Designing a nanobody against a Uma2 family endonuclease

The surface covered by the binder combined a helix, several strands and neighbouring loops of the Uma2 family endonuclease from Chryseolinea soli, of which the sequence used may be one domain. The binder was a nanobody, with three variable loops (CDR1, CDR2 and CDR3) on a framework. All structures and binding effects described here were predicted by computation, and none was measured.

Target sequence: MLLPDLMVIAKANRTIIKEDAIHGRPDMIIEIFSPRESFHEARKRVLYQRFQIPEYHMVSPKTKETVSFILKDGKYTMSAYAHGKLHSAFLGNHTFEF

Starting nanobody: EVQLVESGGGQVETGGSLRLSCQASGSISSIILMAWFRQRPGKEREFVATIWIMSGSATYGSSVKGRFTISRDNAKSTVYLQMNSLKPEDTAVYYCYAFLVTGESWGQGTQVTVSS

Predicted starting complex, target first:
């Protein structure tokens, strides 16, 4: 079982947050990407797509590369590729800089 | 779908150099990054180097940093691994890998043998 580095859950979806675990799917996942684990990241993306997580971001802190995926017809498509920025439709189409 | 074809493997003496090539074909616009992994005899596959295709940013495994250089030629859809100061412990099958928008692709591997 793979655990995401960061989950974001909308207030309207907060009922999936239980005392013992998250019982359901989060609205967004952010993964810290490690190049040495690039094929593990491919596996995580397959799982997140299978679970239909609406928004998924890979962030490489060392190079500041960010790759973002959104679901379209049940499949991930790349919604953004950026340097030092993360764009989130779920978070109000805001672009975070870092 | 992306197909990867490695070339440039072979036998070389300790201290020598080799240059591996990996040419991608098919849906190449879907490639986000490419990498080299290797499998030494009796060991699990291990990370060697990556390069982000759009930026050219590269990252290396600690055992090869300073000796190996990954580079790209986007016009030829090709990634290279320049291997200098080769050691017997660099003997392995080297695999090209592509991380795609949807999925991944692996090459068949190319043997590198470093003799003492």

Residues were numbered sequentially along each chain, without an antibody numbering scheme. At the start, CDR1 and CDR2 lay mainly against the target's strands and loops, while CDR3 ran along its helix. Each candidate was made from the best design so far, the current lead, and compared with it.

The first candidate combined Trp52Leu, Phe99Leu and Gly103Arg, and the predicted verdict was much weaker binding. In CDR2, Trp52 had packed against the target's Phe33, Glu65, Val67 and Tyr81. In CDR3, Phe99 had rested on the target's helix and Met58, and the Gly103 backbone had hydrogen-bonded to its Arg45. No reliable complex emerged, and blame could not be divided among the replacements.

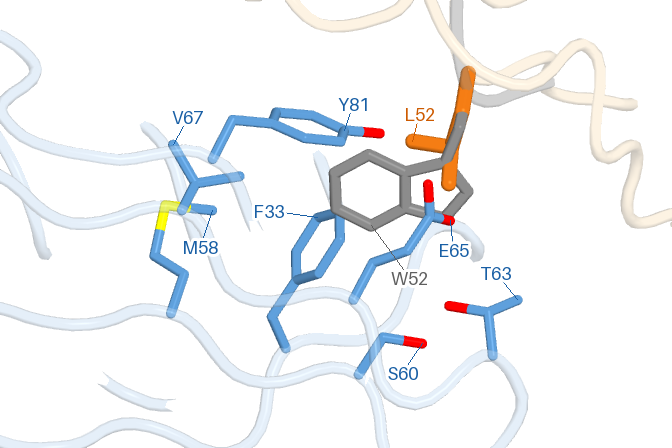
Trp52Leu near target Phe33, Glu65, Val67 and Tyr81, with the old side chain gray, the new one orange and target residues blue. Dashes in these pictures mark polar contacts in a single prediction; the text counts only contacts that most of the models share.

Predicted binding under Phe99Tyr was improved. Tyrosine kept the ring's packing against the target's Glu41, Ala42, Arg45 and Met58 and added a hydrogen bond to Arg45, although the binder's Gly103 lost its own bond to that arginine. A ring with a polar tip plausibly suited this partly charged site. The candidate became the current lead.

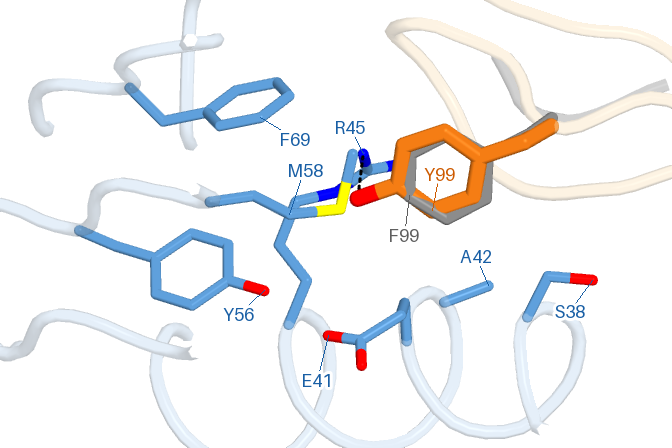
Phe99Tyr beside target Glu41, Ala42, Arg45 and Met58.

In CDR1, Ile32Val lowered predicted binding. Isoleucine had packed against Val67 on a target strand, whereas valine, one carbon shorter, only grazed it. The hydrophobic contact probably needed the extra reach, so Ile32 stayed.

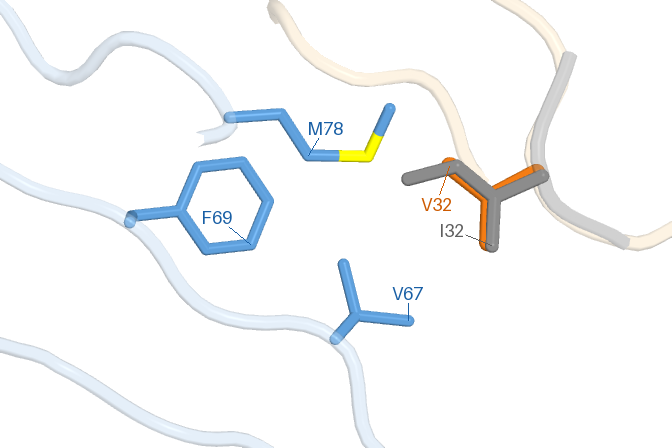
Ile32Val near target Val67, Phe69 and Met78.

Tyr99Ile appeared to compromise binding in the model. Isoleucine gave up the tyrosine's packing and hydrogen bond and settled against the target's Phe33 and Ser38. The binder's Ile32 and Val101 gained contact with target Phe69, but Trp52 lost its hold on target Thr63. A short, branched side chain seemed a poor fit along the helix, and tyrosine was kept.

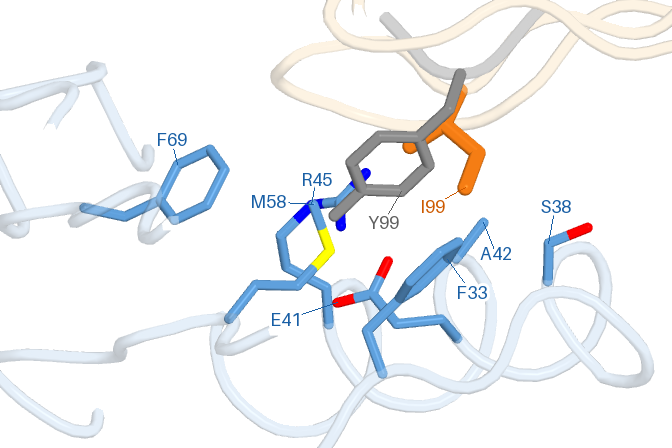
Tyr99Ile among target Phe33, Ser38, Glu41, Ala42, Arg45 and Met58.

With Trp52Ala, the nanobody was predicted to bind far less readily. In the current lead, the tryptophan spanned the target's Phe33, Met58, Ser60, Thr63, Glu65, Val67 and Tyr81 and hydrogen-bonded to Thr63. With only a methyl group left, the binder could not be placed with confidence. This lone replacement suggested that the broad indole ring was an anchor.

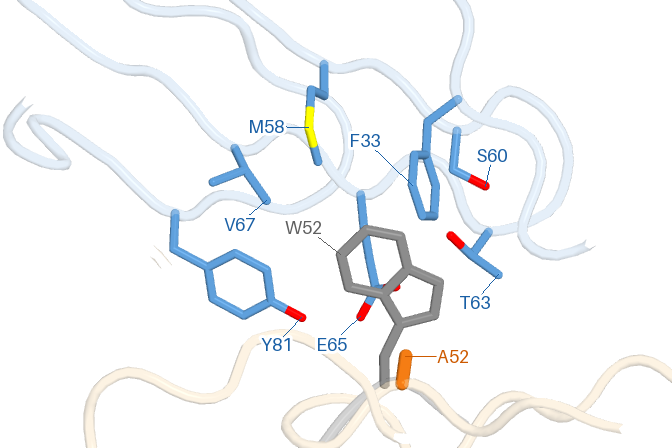
Trp52Ala facing target Phe33, Met58, Thr63, Glu65, Val67 and Tyr81.

For Ser57Ala in CDR2, the computed verdict was steady binding. Both side chains packed against the target's Thr63, so the serine hydroxyl apparently contributed little. The current lead was retained.

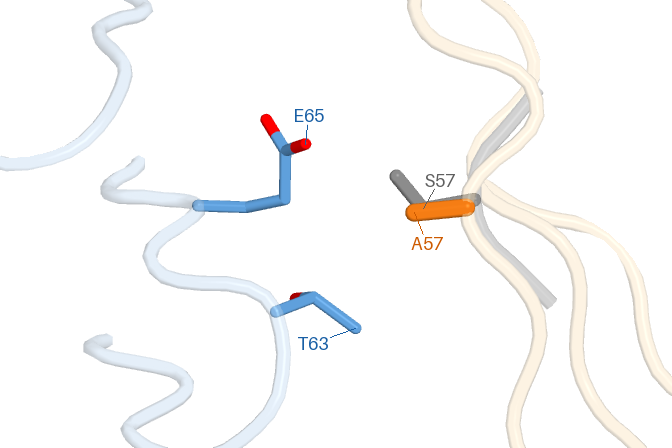
Ser57Ala beside target Thr63 and Glu65.

Modelled binding under Leu33Asp was severely impaired. This CDR1 leucine had rested against the target's own Phe33, and the aspartate candidate had no dependable binding geometry. Pressing a carboxylate against an aromatic ring would probably cost it water without supplying a partner for its charge.

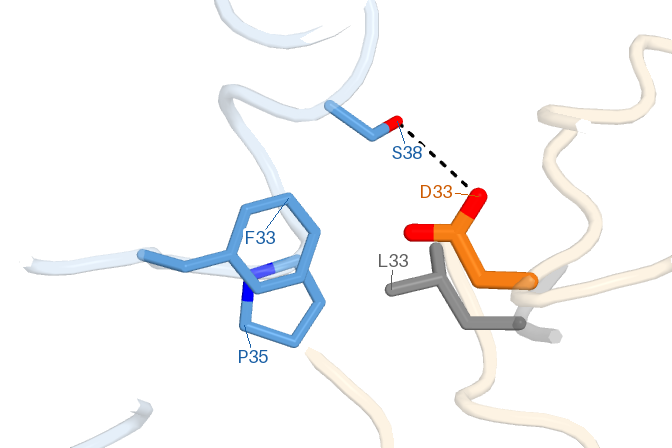
Leu33Asp near target Phe33, Pro35 and Ser38.

Tyr99Arg sharply lowered predicted binding. The tyrosine had packed on the target's helix and Met58, and with arginine no convincing complex formed. Although target Glu41 offered an opposite charge, a positive group beside Arg45 and the hydrophobic Met58 may have been too costly.

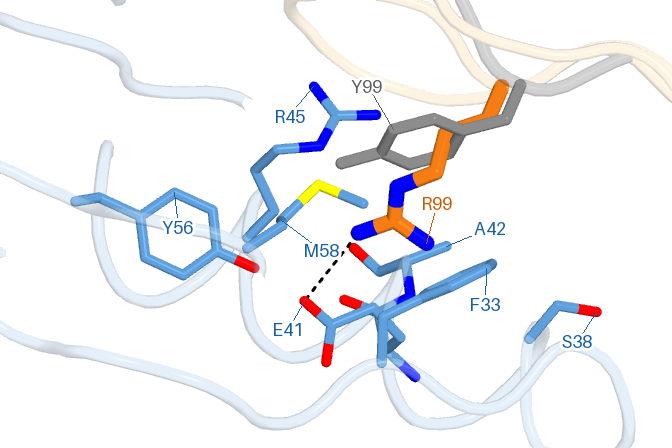
Tyr99Arg near target Glu41, Ala42, Arg45 and Met58.

Together, Trp52Met, Thr59Ile and Thr102Asp appeared to compromise modelled binding badly, leaving the binder's position uncertain. In the current lead, Thr59 of CDR2 packed on target Pro35, and Thr102 of CDR3 just brushed target Arg45. Losing the broad tryptophan was the likeliest cause, given the alanine result, but this candidate did not isolate it.

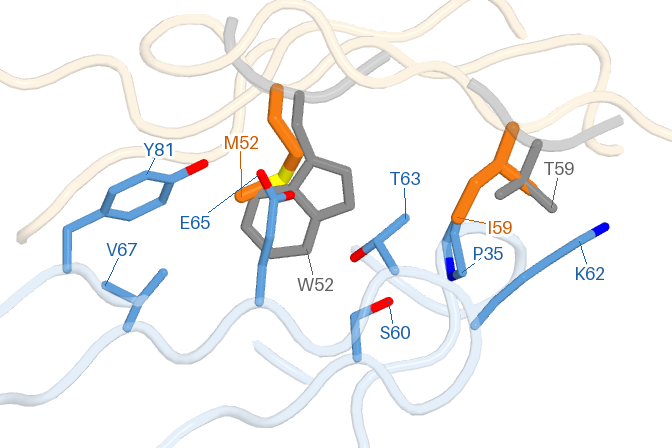
Trp52Met and Thr59Ile near target Pro35, Lys62, Thr63, Glu65, Val67 and Tyr81.

With Thr102Val alone, the nanobody was expected to bind less readily. Exchanging the hydroxyl for a methyl group left the same glancing contact with target Arg45, so the contacts did not explain the loss. Threonine stayed.

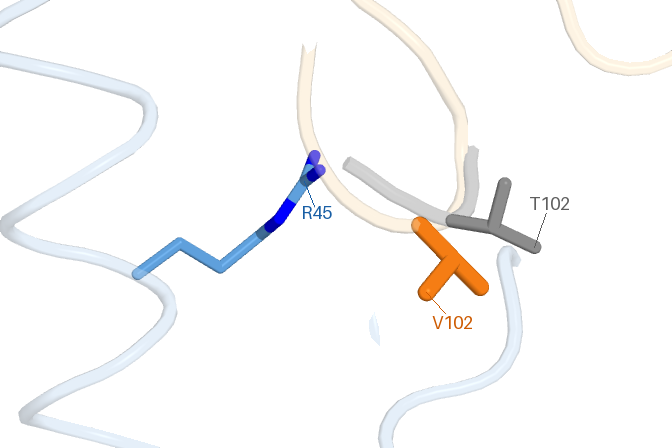
Thr102Val beside target Arg45.

For Ile32Trp, Trp52Tyr and Glu104Leu, the predicted verdict was much poorer binding. These altered the residues that met target Val67, the patch around Phe33 and Thr63, and Ala42 on the helix, and no trustworthy arrangement resulted. Keeping an aromatic ring at binder position 52 was not enough in this combination, though crowding by Trp32 or loss of the CDR3 glutamate could also have mattered.

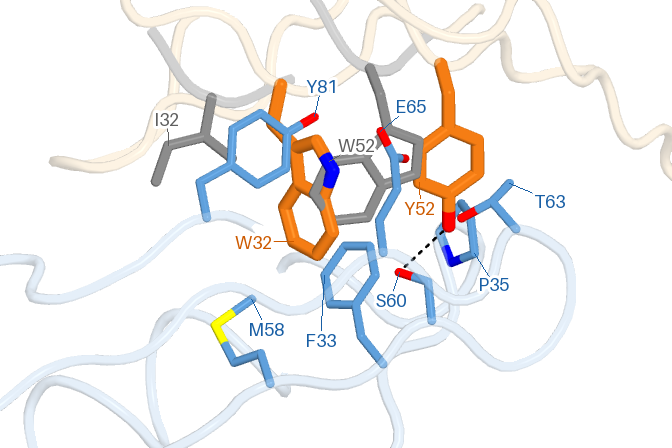
Trp52Tyr and Ile32Trp near target Phe33, Met58, Thr63, Glu65 and Tyr81.

Computed binding under Thr59Ile, Tyr97Ile and Gly103Glu was impaired. Ile59 kept target Pro35 and also reached Lys62 and Thr63. In CDR3, however, Ile97 lost the tyrosine's packing on target Ser38 and Phe39, and Glu103 only skimmed Ala42. The binder's Tyr99 also traded its hydrogen bond to Arg45 for one to Ser38 and left Glu41 and Ala42. A loosened grip on the helix may have outweighed the gains, and none of the replacements was kept.

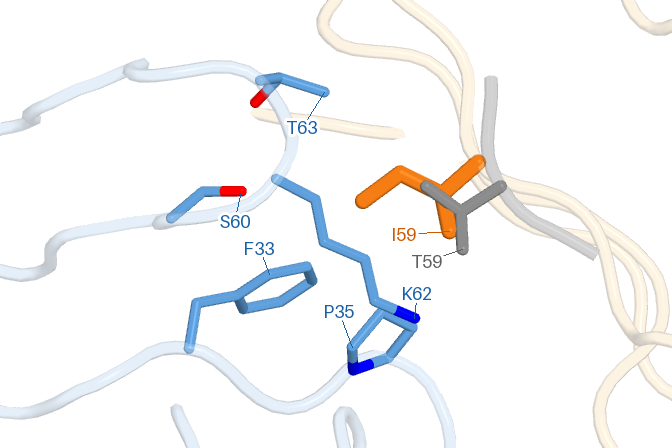
Thr59Ile near target Pro35, Lys62 and Thr63.

Leu33Phe, Thr50Gln and Ser57Arg together raised predicted binding. The binder's new Phe33 packed against the target's Phe33 and Ser38, while Gln50 in CDR2 kept the threonine's contact with target Pro35. Arg57 retained target Thr63, reached His83 and formed a salt bridge with Glu65. Some packing was lost elsewhere, including that of the binder's Val101 on target Met78. Aromatic packing and charge pairing were both plausible benefits, but neither was tested alone. All three replacements entered the current lead.

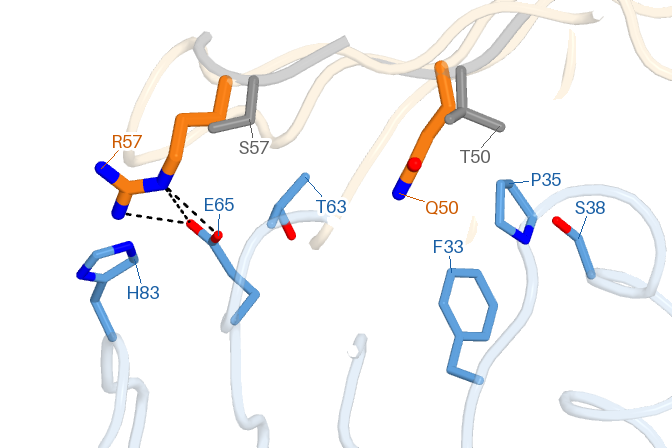
Ser57Arg and Thr50Gln near target Pro35, Thr63, Glu65 and His83.

Val101Ile in CDR3 appeared neutral in the model. The backbone hydrogen bond to target Arg45 persisted, and the longer side chain added packing on Met78. That extra hydrophobic contact brought no evident benefit, so it was not carried forward.

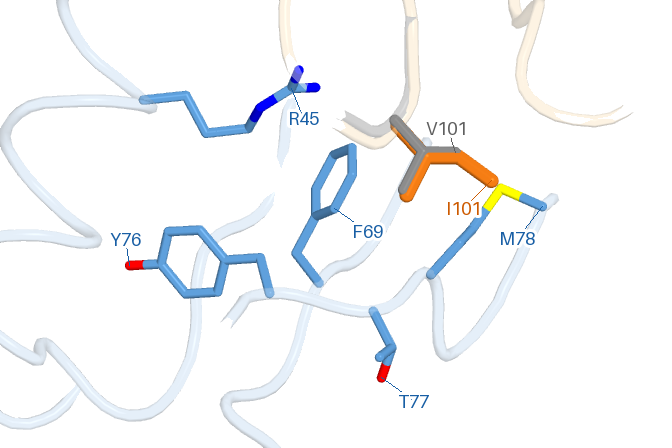
Val101Ile near target Arg45 and Met78.

With Tyr99Met, the nanobody was predicted to bind about as before. Methionine kept target Ala42 and picked up Ser38 and Glu41, while giving up Met58 and Arg45. The tyrosine's hydrogen bond was therefore dispensable in this setting, perhaps because a long, flexible, uncharged chain could follow the helix in a way that isoleucine had not. The current lead kept tyrosine.

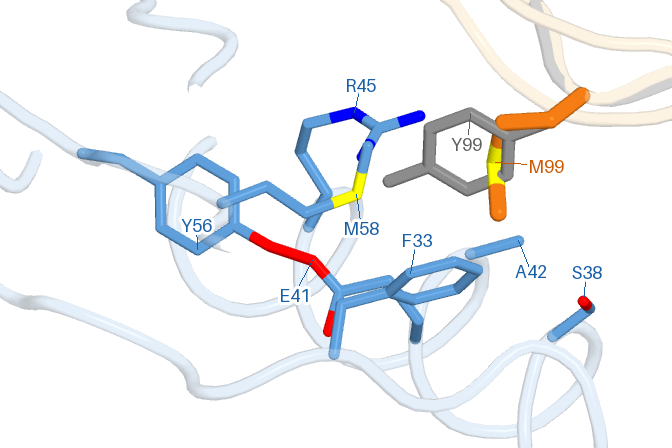
Tyr99Met among target Ser38, Glu41, Ala42, Arg45 and Met58.

For Trp52Lys, Ser55Asn and Arg57His, all in CDR2, the computed verdict was far weaker binding, with no credible placement of the binder. The candidate altered the tryptophan anchor along with the serine and arginine that bonded to target Glu65. Lysine could in principle pair with that glutamate, but could hardly cover the hydrophobic surface as an indole did. The individual effects remained unresolved.

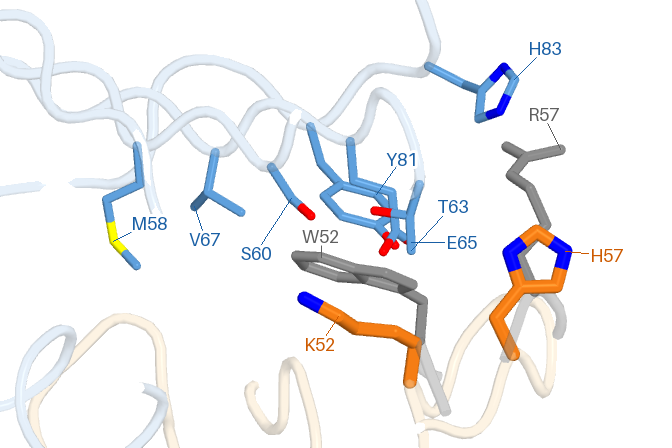
Trp52Lys and Arg57His near target Met58, Thr63, Glu65, Val67, Tyr81 and His83.

Predicted binding under Val101Asn was improved. Like valine, asparagine bonded to target Arg45 through its backbone. Elsewhere, the binder's Ile32 moved from target Phe69 to Met78, Gln50 moved from Pro35 to Phe33, and Thr59 regained Pro35. With no new contact from the asparagine itself, the cause was unclear, though a polar side chain may have suited the loop better than valine or isoleucine. This became the current lead.

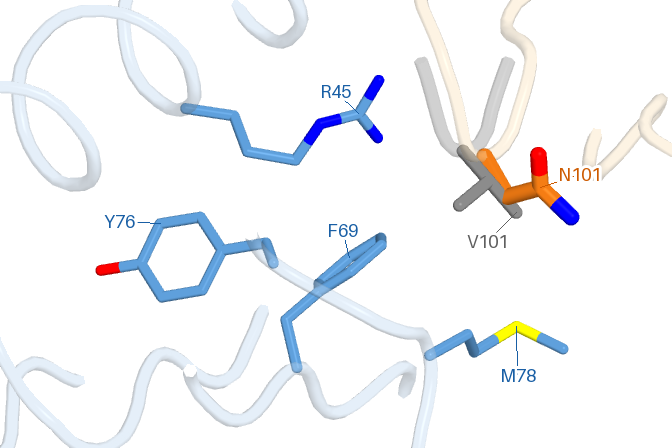
Val101Asn near target Arg45, Phe69 and Met78.

Ser55Gln greatly lowered predicted binding. Serine had hydrogen-bonded to target Glu65, whereas the longer glutamine packed against Tyr81 instead. The binder's Asn101 also lost its backbone bond to target Arg45, and new contacts elsewhere did not compensate. The short hydroxyl probably sat at the right distance from the glutamate, and serine was retained.

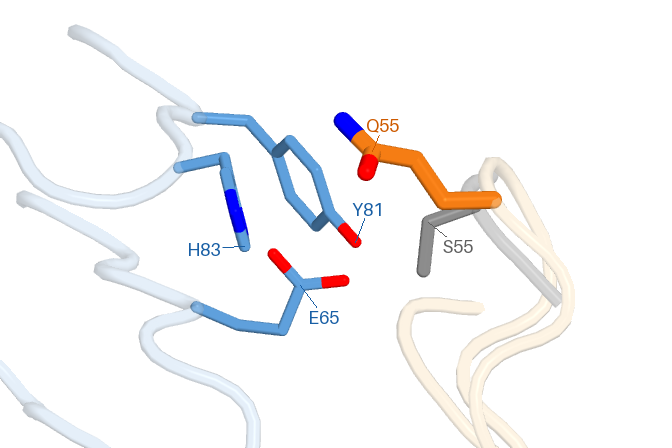
Ser55Gln near target Glu65, Tyr81 and His83.

The best design overall carried Leu33Phe, Thr50Gln, Ser57Arg, Phe99Tyr and Val101Asn. It was predicted to bind far better than the starting nanobody, with a confidently modelled interface.

Final nanobody: EVQLVESGGGQVETGGSLRLSCQASGSISSIIFMAWFRQRPGKEREFVAQIWIMSGRATYGSSVKGRFTISRDNAKSTVYLQMNSLKPEDTAVYYCYAYLNTGESWGQGTQVTVSS

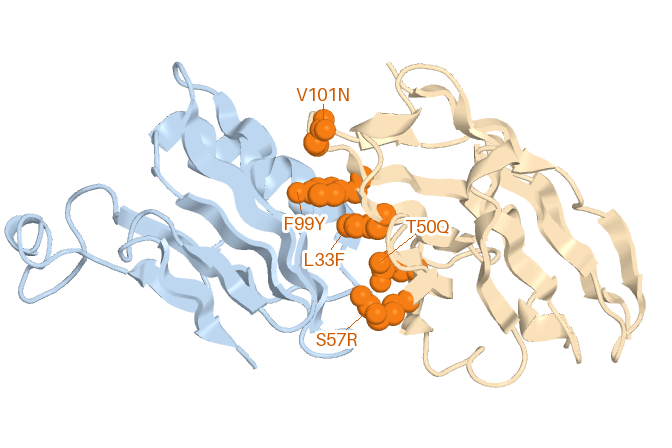
The whole final complex, with the target pale blue, the binder pale orange and side chains that differ from the start as orange spheres.

Against this target, the predictions favored tryptophan at binder position 52, spread over the target's Phe33, Met58 and Val67 and bonded to Thr63. Around it they favored isoleucine at 32, a large hydrophobic residue at 33 and a small serine at 55 facing target Glu65. Arg57 paired with that glutamate too, although its benefit was seen only alongside the binder's Phe33 and Gln50. Along the target's helix, they favored tyrosine at binder position 99, with methionine a comparable alternative, and threonine at 102 and asparagine at 101, whose backbone bonded to target Arg45. The best design also kept Tyr97 against target Phe39. The changes to avoid, by these predictions, were replacing Trp52, shortening Ile32, lengthening Ser55 to glutamine, and placing aspartate at 33, isoleucine or arginine at 99, or valine at 102.